# Nanobody substitutions against a DUF4406 domain-containing protein

The target is a DUF4406 domain-containing protein from Methanoculleus sp. UBA312.

Target sequence: MRFGGGALTPTPPGPRVLYISGPFSHPDPVHGIPKNILQASEAALVAWRDGWAVHCPHKNCAGFEHAAGIPYETWIQGDLELLRRADAICMVGTWTESPGALREYRLARALGMPVYRYVAEEIRSMPATMLPVYDALAEEAVP

Starting nanobody, numbered sequentially along the chain: DVQLVESGGGLVQPGGSLRLSCAASESTLSDYDIAWYRQGPGEQRELVAVIAIDGYTRYADSVKGRFTISRDNAKNMVYLLMSNLRPEDTAVYYCNRDDDAPWGQGTQVTVSS

Modelled complex:
Amino acid sequence: MRFGGGALTPTPPGPRVLYISGPFSHPDPVHGIPKNILQASEAALVAWRDGWAVHCPHKNCAGFEHAAGIPYETWIQGDLELLRRADAICMVGTWTESPGALREYRLARALGMPVYRYVAEEIRSMPATMLPVYDALAEEAVP
Amino acid sequence: DVQLVESGGGLVQPGGSLRLSCAASESTLSDYDIAWYRQGPGEQRELVAVIAIDGYTRYADSVKGRFTISRDNAKNMVYLLMSNLRPEDTAVYYCNRDDDAPWGQGTQVTVSS
Repeated sequence: MRFGGGALTPTPPGPRVLYISGPFSHPDPVHGIPKNILQASEAALVAWRDGWAVHCPHKNCAGFEHAAGIPYETWIQGDLELLRRADAICMVGTWTESPGALREYRLARALGMPVYRYVAEEIRSMPATMLPVYDALAEEAVP
Repeated sequence: DVQLVESGGGLVQPGGSLRLSCAASESTLSDYDIAWYRQGPGEQRELVAVIAIDGYTRYADSVKGRFTISRDNAKNMVYLLMSNLRPEDTAVYYCNRDDDAPWGQGTQVTVSS
């Protein structure tokens, strides 16, 4: 038996990266923050099942809420940098009421990322007719 | 294929009110953003109001404060309440849920001058 001489199968491309964007803070932090994390986790699991590689900031930073010595701006800039490296964004929950999620939406749109949303237990493309509506909201809401 | 049906149009005097309804026969409207559009004589179809899945609403500047979009998930209906109607509101009104859904026949609103 001889080694070599056969065609090698190319390594398939790795999966595309989906960034999960949605509210984290809540007026009722005892029940609302865990609920927001759970909703983002559900979307992330569906995305993994659909063949995405998933970055979910809600899960990435869970348990760091009381960490000392890290300014809030560091967390925001880190999340935005990770978003810039993702292939697409998925909006989750009441994201239109979340200044953080609206900021992420605006950045994704500026970068020309495909926009999805998690609704009815599915990840769906954001309707093209709705993008101008949400663009206007993000421009008004994010200074 | 989803069919959206508009109703509730009619003839009304300036300052009057109408409530338009948007119904679907084989689709759960609560799973979609729903928007009302209108098209006046010789004009392009324009967005009037939207209600998103999460309840966010947005209105065209020309109708803010006069029109209200709402959703009743139990009845699978979306409504457009139009108040203080003006002759400029005369148009055929349509509802739609996404880019690929066919437009319905619409419902005519005529505001007498």

All structures here are computed, and each effect comes from comparing predicted interfaces, not from measurement.

Step 1. The nanobody takes phenylalanine in place of Asp33, valine in place of Ile53, threonine in place of Asp54 and lysine in place of Arg58. On the target, Asp33 forms a salt bridge with Arg117 and rests on Met130, while Ile53 lies against Arg117 and Val119. Asp54 touches Thr94 and hydrogen-bonds to Thr96, and Arg58 meets Val133 and Ala136 and pairs with Glu140. The set is predicted to destabilize the complex severely. No reliable binding mode emerges, possibly because phenylalanine cannot offset the charge of Arg117. The starting design remains the running best.

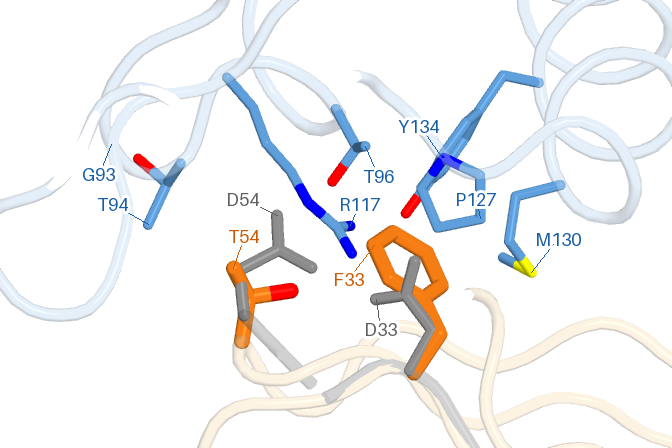
Phe33 and Thr54 overlaid on the earlier pose near target Thr96, Arg117 and Met130, with old side chains gray, new ones orange and target residues blue. Each close-up shows one of several predicted models, with close polar atoms joined by dashes; the text goes by what most predictions agree on, which may be fewer bonds.

Step 2. Phenylalanine in place of Asp33 and threonine in place of Asp54 now come with glycine in place of Asp99, a CDR3 residue hydrogen-bonded to target Thr129. Predicted binding is greatly diminished, and the nanobody's placement is uncertain. Keeping Ile53 and Arg58 evidently does not make up for losing these acidic side chains.

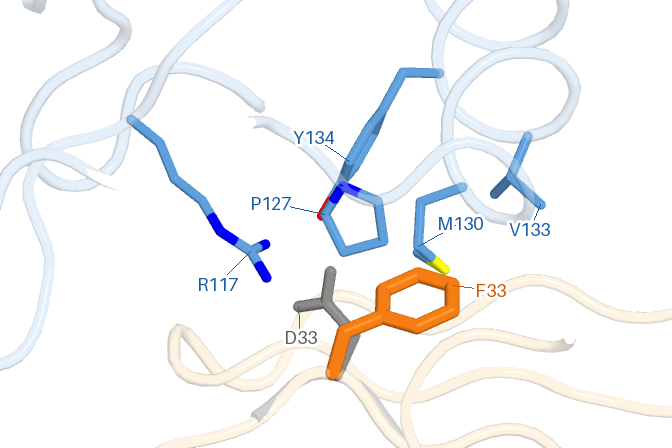
Phe33 overlaid on the earlier pose near target Arg117 and Met130.

Step 3. This variant has serine in place of Asp31, isoleucine in place of Tyr32, and tyrosine in place of both Asp33 and Arg58. The backbone of Asp31 hydrogen-bonds to target Arg124, which Tyr32 only grazes. The substitutions are predicted to destabilize the complex sharply, leaving no dependable pose. Uncharged tyrosines cannot reproduce the salt bridges to target Arg117 and Glu140, a plausible cause.

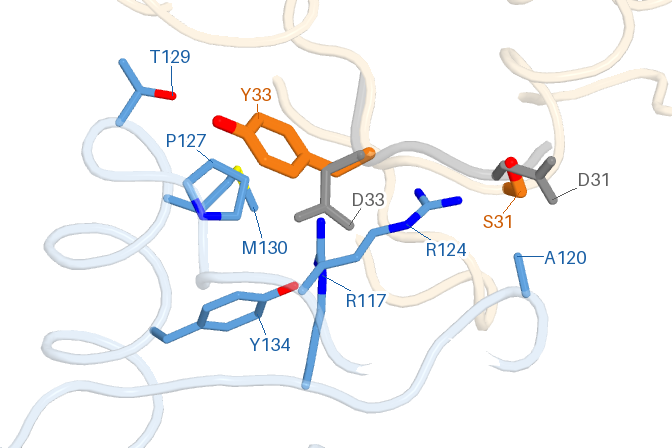
Tyr33 and Ser31 overlaid on the earlier pose near target Arg117, Arg124 and Met130.

Step 4. The substitutions are glutamine in place of Asp33, proline in place of Asp54, tryptophan in place of Tyr56 and lysine in place of Arg58. Tyr56, in CDR2, lies on target Thr96, Tyr134 and Leu137. A large loss of binding is predicted, with no settled orientation. Glutamine is polar but lacks the charge that suits Arg117, and proline and tryptophan may also strain or crowd CDR2.

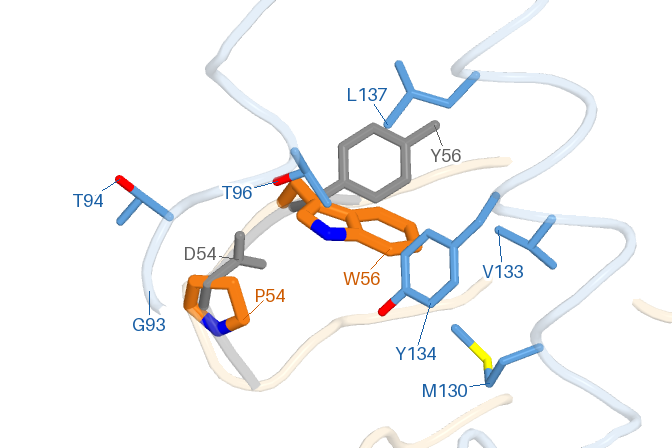
Pro54 and Trp56 overlaid on the earlier pose near target Thr96, Tyr134 and Leu137.

Step 5. The nanobody carries isoleucine in place of Asp31, phenylalanine in place of Asp33, glycine in place of Asp99 and glutamate in place of Ala101. The aspartates contact target Arg124, Arg117 and Thr129 respectively, whereas Ala101 has no consistent partner. The complex is predicted to be strongly destabilized and cannot be modelled with confidence. CDR2 is unchanged, so preserving that loop is not enough.

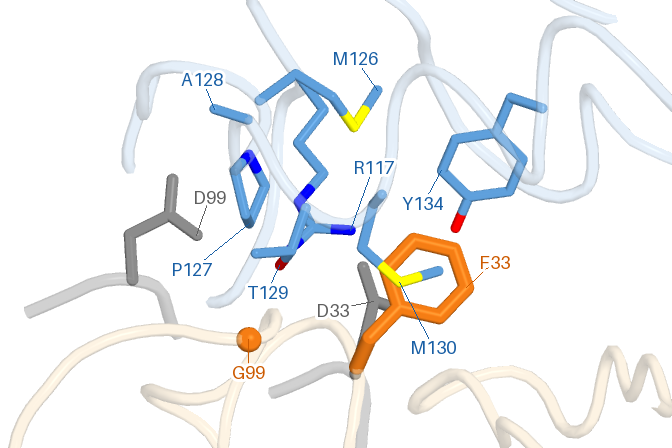
Phe33 and Gly99 overlaid on the earlier pose near target Arg117, Thr129 and Met130.

Step 6. Serine in place of Asp54, the partner of target Thr96, joins phenylalanine in place of Asp33 and glycine in place of Asp99. This combination is predicted to diminish binding greatly, again without a trustworthy pose. It differs from step 2 only in having serine at 54, so a smaller hydroxyl side chain offers no rescue.

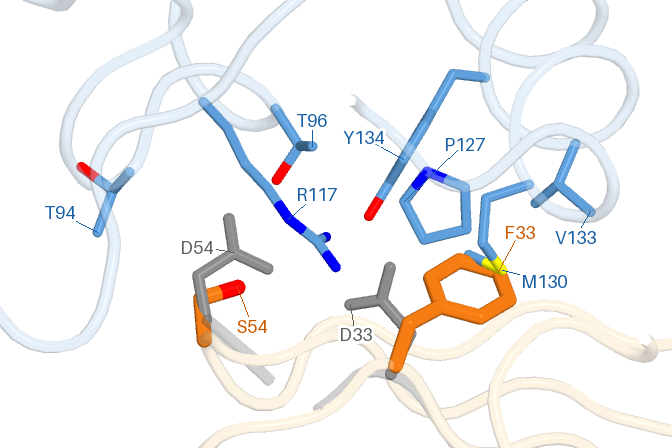
Phe33 and Ser54 overlaid on the earlier pose near target Thr96, Arg117 and Met130.

Step 7. Here the nanobody has glycine in place of Val50 and glutamate in place of both Ile53 and Asp99. Val50 rests on target Met130 and Val133, Ile53 on Arg117 and Val119, and Asp99 on Thr129. Marked destabilization is predicted, and no clear binding mode remains even with Asp33 present. Removing nonpolar surface at 50 and 53 may leave the target's hydrophobic side chains poorly covered.

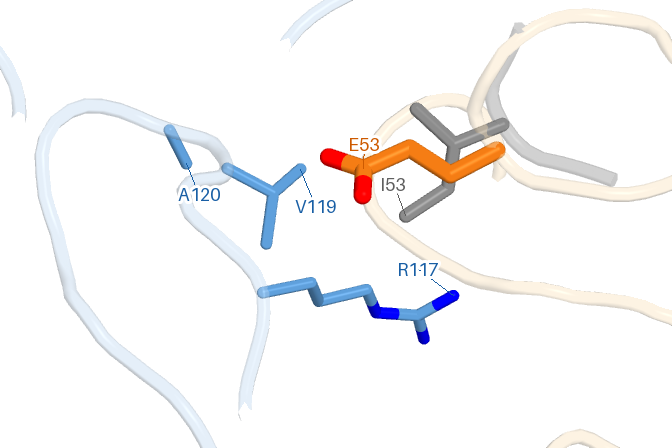
Glu53 overlaid on the earlier pose near target Arg117 and Val119.

Step 8. Tyrosine goes in place of Asp31, Ala52 and Asp99, and tryptophan in place of Ile53. Ala52 sits against target Tyr134, next to where Ile53 meets Arg117 and Val119. The variant is predicted to diminish binding severely and has no reliable placement. So many large rings may crowd the interface, though no single one can be blamed.

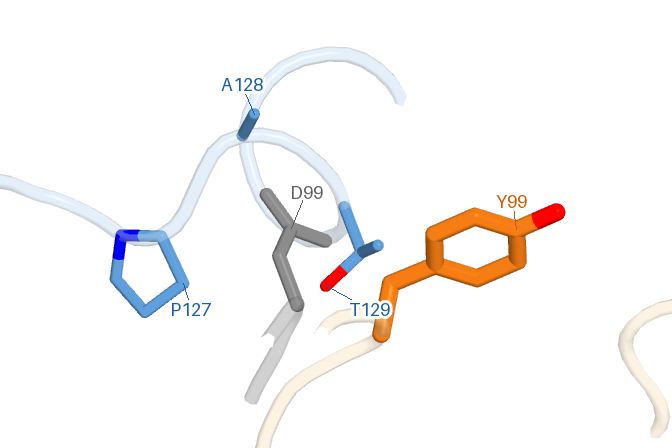
Tyr99 overlaid on the earlier pose near target Pro127, Ala128 and Thr129.

Step 9. The substitutions are glutamate in place of both Asp31 and Asp54, valine in place of Ile53 and leucine in place of Tyr56. Asp31 and Asp54 hydrogen-bond to target Arg124 and Thr96 respectively, Ile53 meets Arg117 and Val119, and Tyr56 covers Thr96, Tyr134 and Leu137. Together they are predicted to stabilize the complex, and this variant becomes the running best. Glu31 keeps the backbone bond to Arg124, adds a salt bridge to it and touches Ala120. Glu54 rests on Thr96 and now hydrogen-bonds to Tyr134. Val53 retains its predecessor's partners, and Leu56 stays on Tyr134 and Leu137. Glutamate's longer reach may explain the gain, but no substitution is isolated.

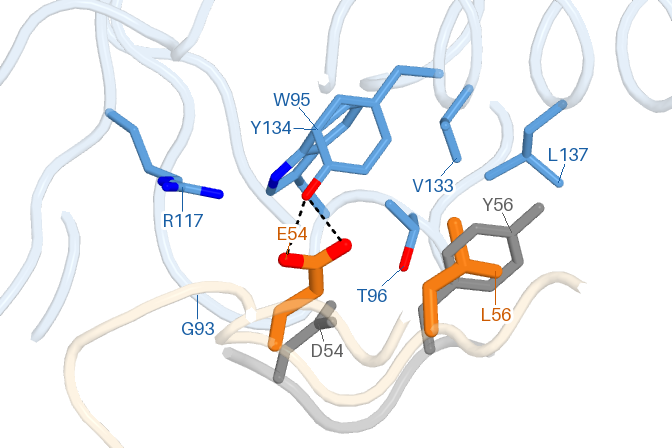
Glu54 and Leu56 near target Thr96, Tyr134 and Leu137.

Step 10. The new running best receives aspartate in place of both Tyr32 and Glu54, and isoleucine in place of Val53. Tyr32 only brushes target Arg124, Val53 meets Arg117 and Val119, and Glu54 bonds to Tyr134. Binding is predicted to diminish substantially. Asp32 and Ile53 keep much the same contacts, while Asp54 bonds to Thr96 and no longer reaches Tyr134. The shorter acid may be responsible, although losing the ring at 32 could also alter CDR1.

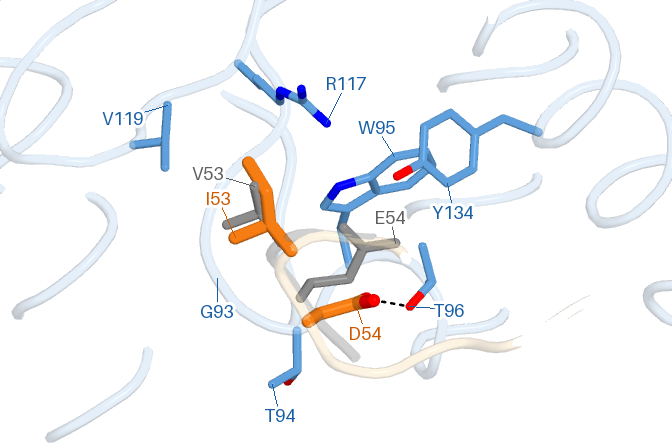
Asp54 and Ile53 near target Thr96, Arg117, Val119 and Tyr134.

Step 11. Aspartate goes in place of both Glu31 and Glu54, phenylalanine in place of Asp33 and histidine in place of Arg58. Glu31, Asp33 and Arg58 form salt bridges with target Arg124, Arg117 and Glu140 respectively, and Glu54 bonds to Tyr134. The prediction is a heavily destabilized complex with no well-defined pose. Disturbing all these polar anchors at once is a likely reason, and the step 9 design stays the running best.

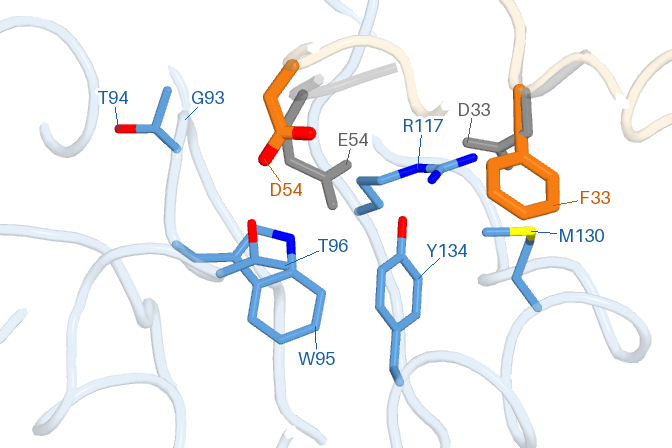
Phe33 and Asp54 overlaid on the earlier pose near target Thr96, Arg117 and Tyr134.

Step 12. The nanobody takes aspartate in place of Glu31, phenylalanine in place of Asp98 and glycine in place of Asp99. Glu31 pairs with target Arg124, Asp98 touches Pro127, and Asp99 by now has no lasting contact. These substitutions are predicted to boost binding, and all pass into the running best. Phe98 lies on Thr129 and Met130, Gly99 grazes Thr129, and Asp31 gives up its bonds to Arg124. Elsewhere, Glu54 gains contact with target Trp95 and a hydrogen bond to Thr96, while Val50 leaves Met130 and Arg58 leaves Val133. An aromatic ring suits methionine, so Phe98 plausibly contributes, though it is not tested alone. Gly99 is tolerated here, which points suspicion in steps 2, 5 and 6 toward their shared Phe33.

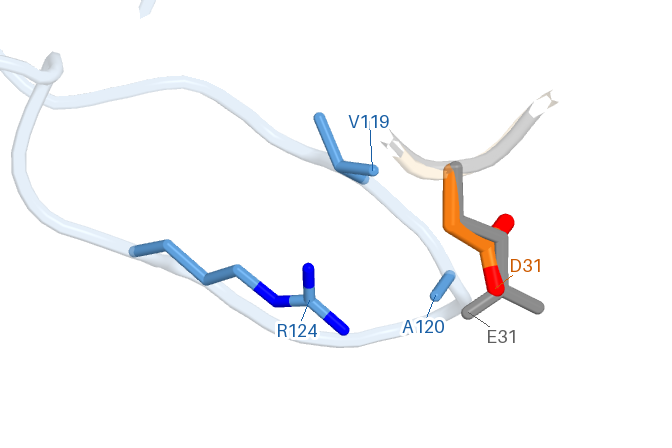
Asp31 in place of Glu31 near target Val119, Ala120 and Arg124.

Step 13. This variant has serine in place of Tyr32, tyrosine in place of Asp33, phenylalanine in place of Ala52 and threonine in place of Val53. Tyr32 skims target Arg124, Ala52 skims Met130 and Tyr134, and both Asp33 and Val53 engage Arg117. The set is predicted to destabilize the complex greatly, and its geometry is unresolved. The salt bridge at 33 is no longer possible, and a ring may not fit at 52.

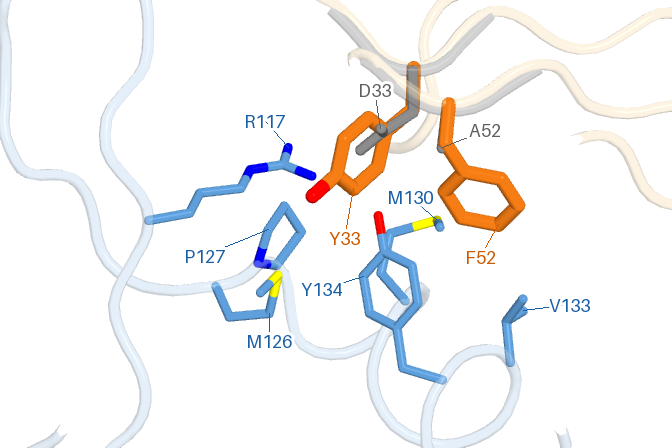
Tyr33 and Phe52 overlaid on the earlier pose near target Arg117, Met130 and Tyr134.

Step 14. The substitutions are asparagine in place of Asp33, phenylalanine in place of Ala52 and valine in place of Phe98, all at positions bordering target Met130. Predicted binding falls steeply, with no credible pose. Asparagine keeps aspartate's shape without its charge, hinting that the charge matters, but crowding at 52 or lost coverage at 98 could equally contribute.

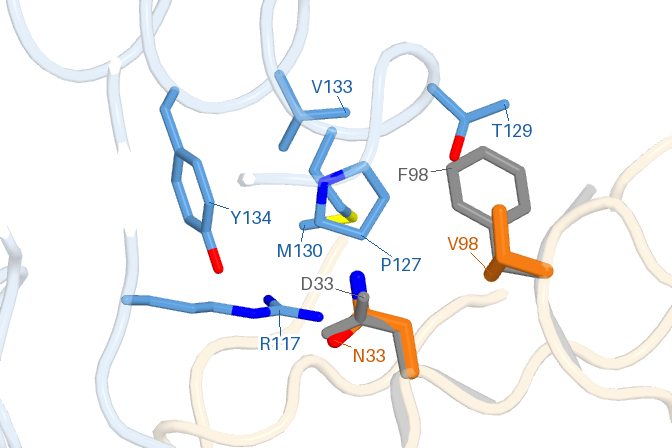
Val98 and Asn33 overlaid on the earlier pose near target Arg117, Thr129 and Met130.

Step 15. Isoleucine goes in place of Asp31, phenylalanine in place of Asp33 and tyrosine in place of Leu56. Asp31 lightly touches target Val119, Ala120 and Arg124, Asp33 pairs with Arg117, and Leu56 lies on Tyr134 and Leu137. Severe destabilization is predicted, and the placement is uncertain. Tyr56 was accommodated in the starting design, so the CDR1 substitutions are the likelier cause.

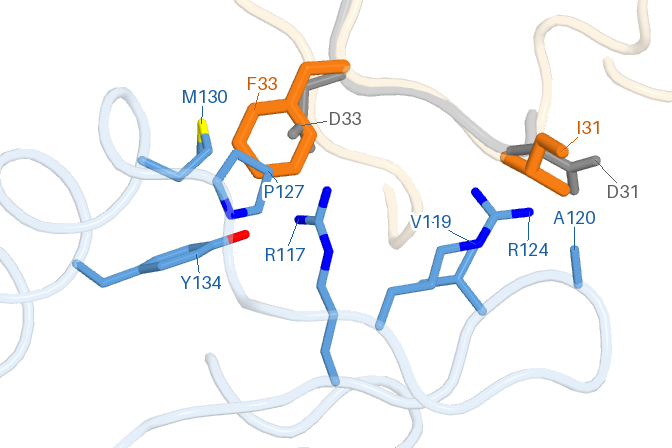
Phe33 and Ile31 overlaid on the earlier pose near target Arg117, Val119 and Arg124.

Step 16. The nanobody takes isoleucine in place of both Asp31 and Val53, valine in place of Ile34 and serine in place of Glu54. Asp31 and Val53 border target Val119, and Ile34 has no regular target contact. Glu54 lies against Thr94 and Trp95 and hydrogen-bonds to Thr96 and Tyr134. The variant is predicted to diminish binding sharply and yields no dependable pose. Serine is probably too short to bridge Thr96 and Tyr134, although the other substitutions may share the blame.

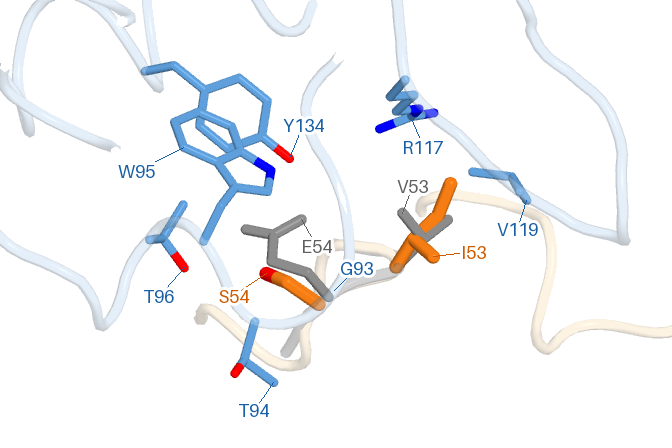
Ser54 and Ile53 overlaid on the earlier pose near target Thr96, Val119 and Tyr134.

The overall best is the step 12 design, which differs from the start by Val53, Glu54, Leu56, Phe98 and Gly99. It is predicted to bind far better than the starting nanobody, with moderate confidence in the modelled interface.

Final sequence: DVQLVESGGGLVQPGGSLRLSCAASESTLSDYDIAWYRQGPGEQRELVAVIAVEGLTRYADSVKGRFTISRDNAKNMVYLLMSNLRPEDTAVYYCNRFGDAPWGQGTQVTVSS

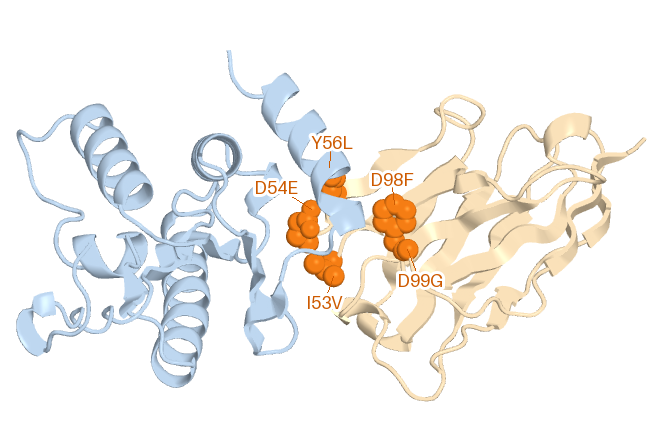
The final complex, with the target pale blue, the nanobody pale orange and side chains that differ from the start shown as orange spheres.

Against this target, the predictions favor well-placed charges beside modest nonpolar patches. Nanobody Asp33 pairs with target Arg117, and Arg58 with target Glu140. Position 54 appears to want an acid long enough to bond to both Thr96 and Tyr134. Aliphatic side chains suit position 53, over the strand residues Arg117 and Val119, and position 56, over the helical Tyr134 and Leu137. Phenylalanine at 98, with glycine next to it, covers Thr129 and Met130. A salt bridge from position 31 to Arg124 appears dispensable.

The predictions disfavor neutralizing Asp33, placing a ring at 52, shortening Glu54, and stripping nonpolar surface from 50 and 53. Every variant without Asp33 fares much worse, but because substitutions always come in groups, each preference remains an inference.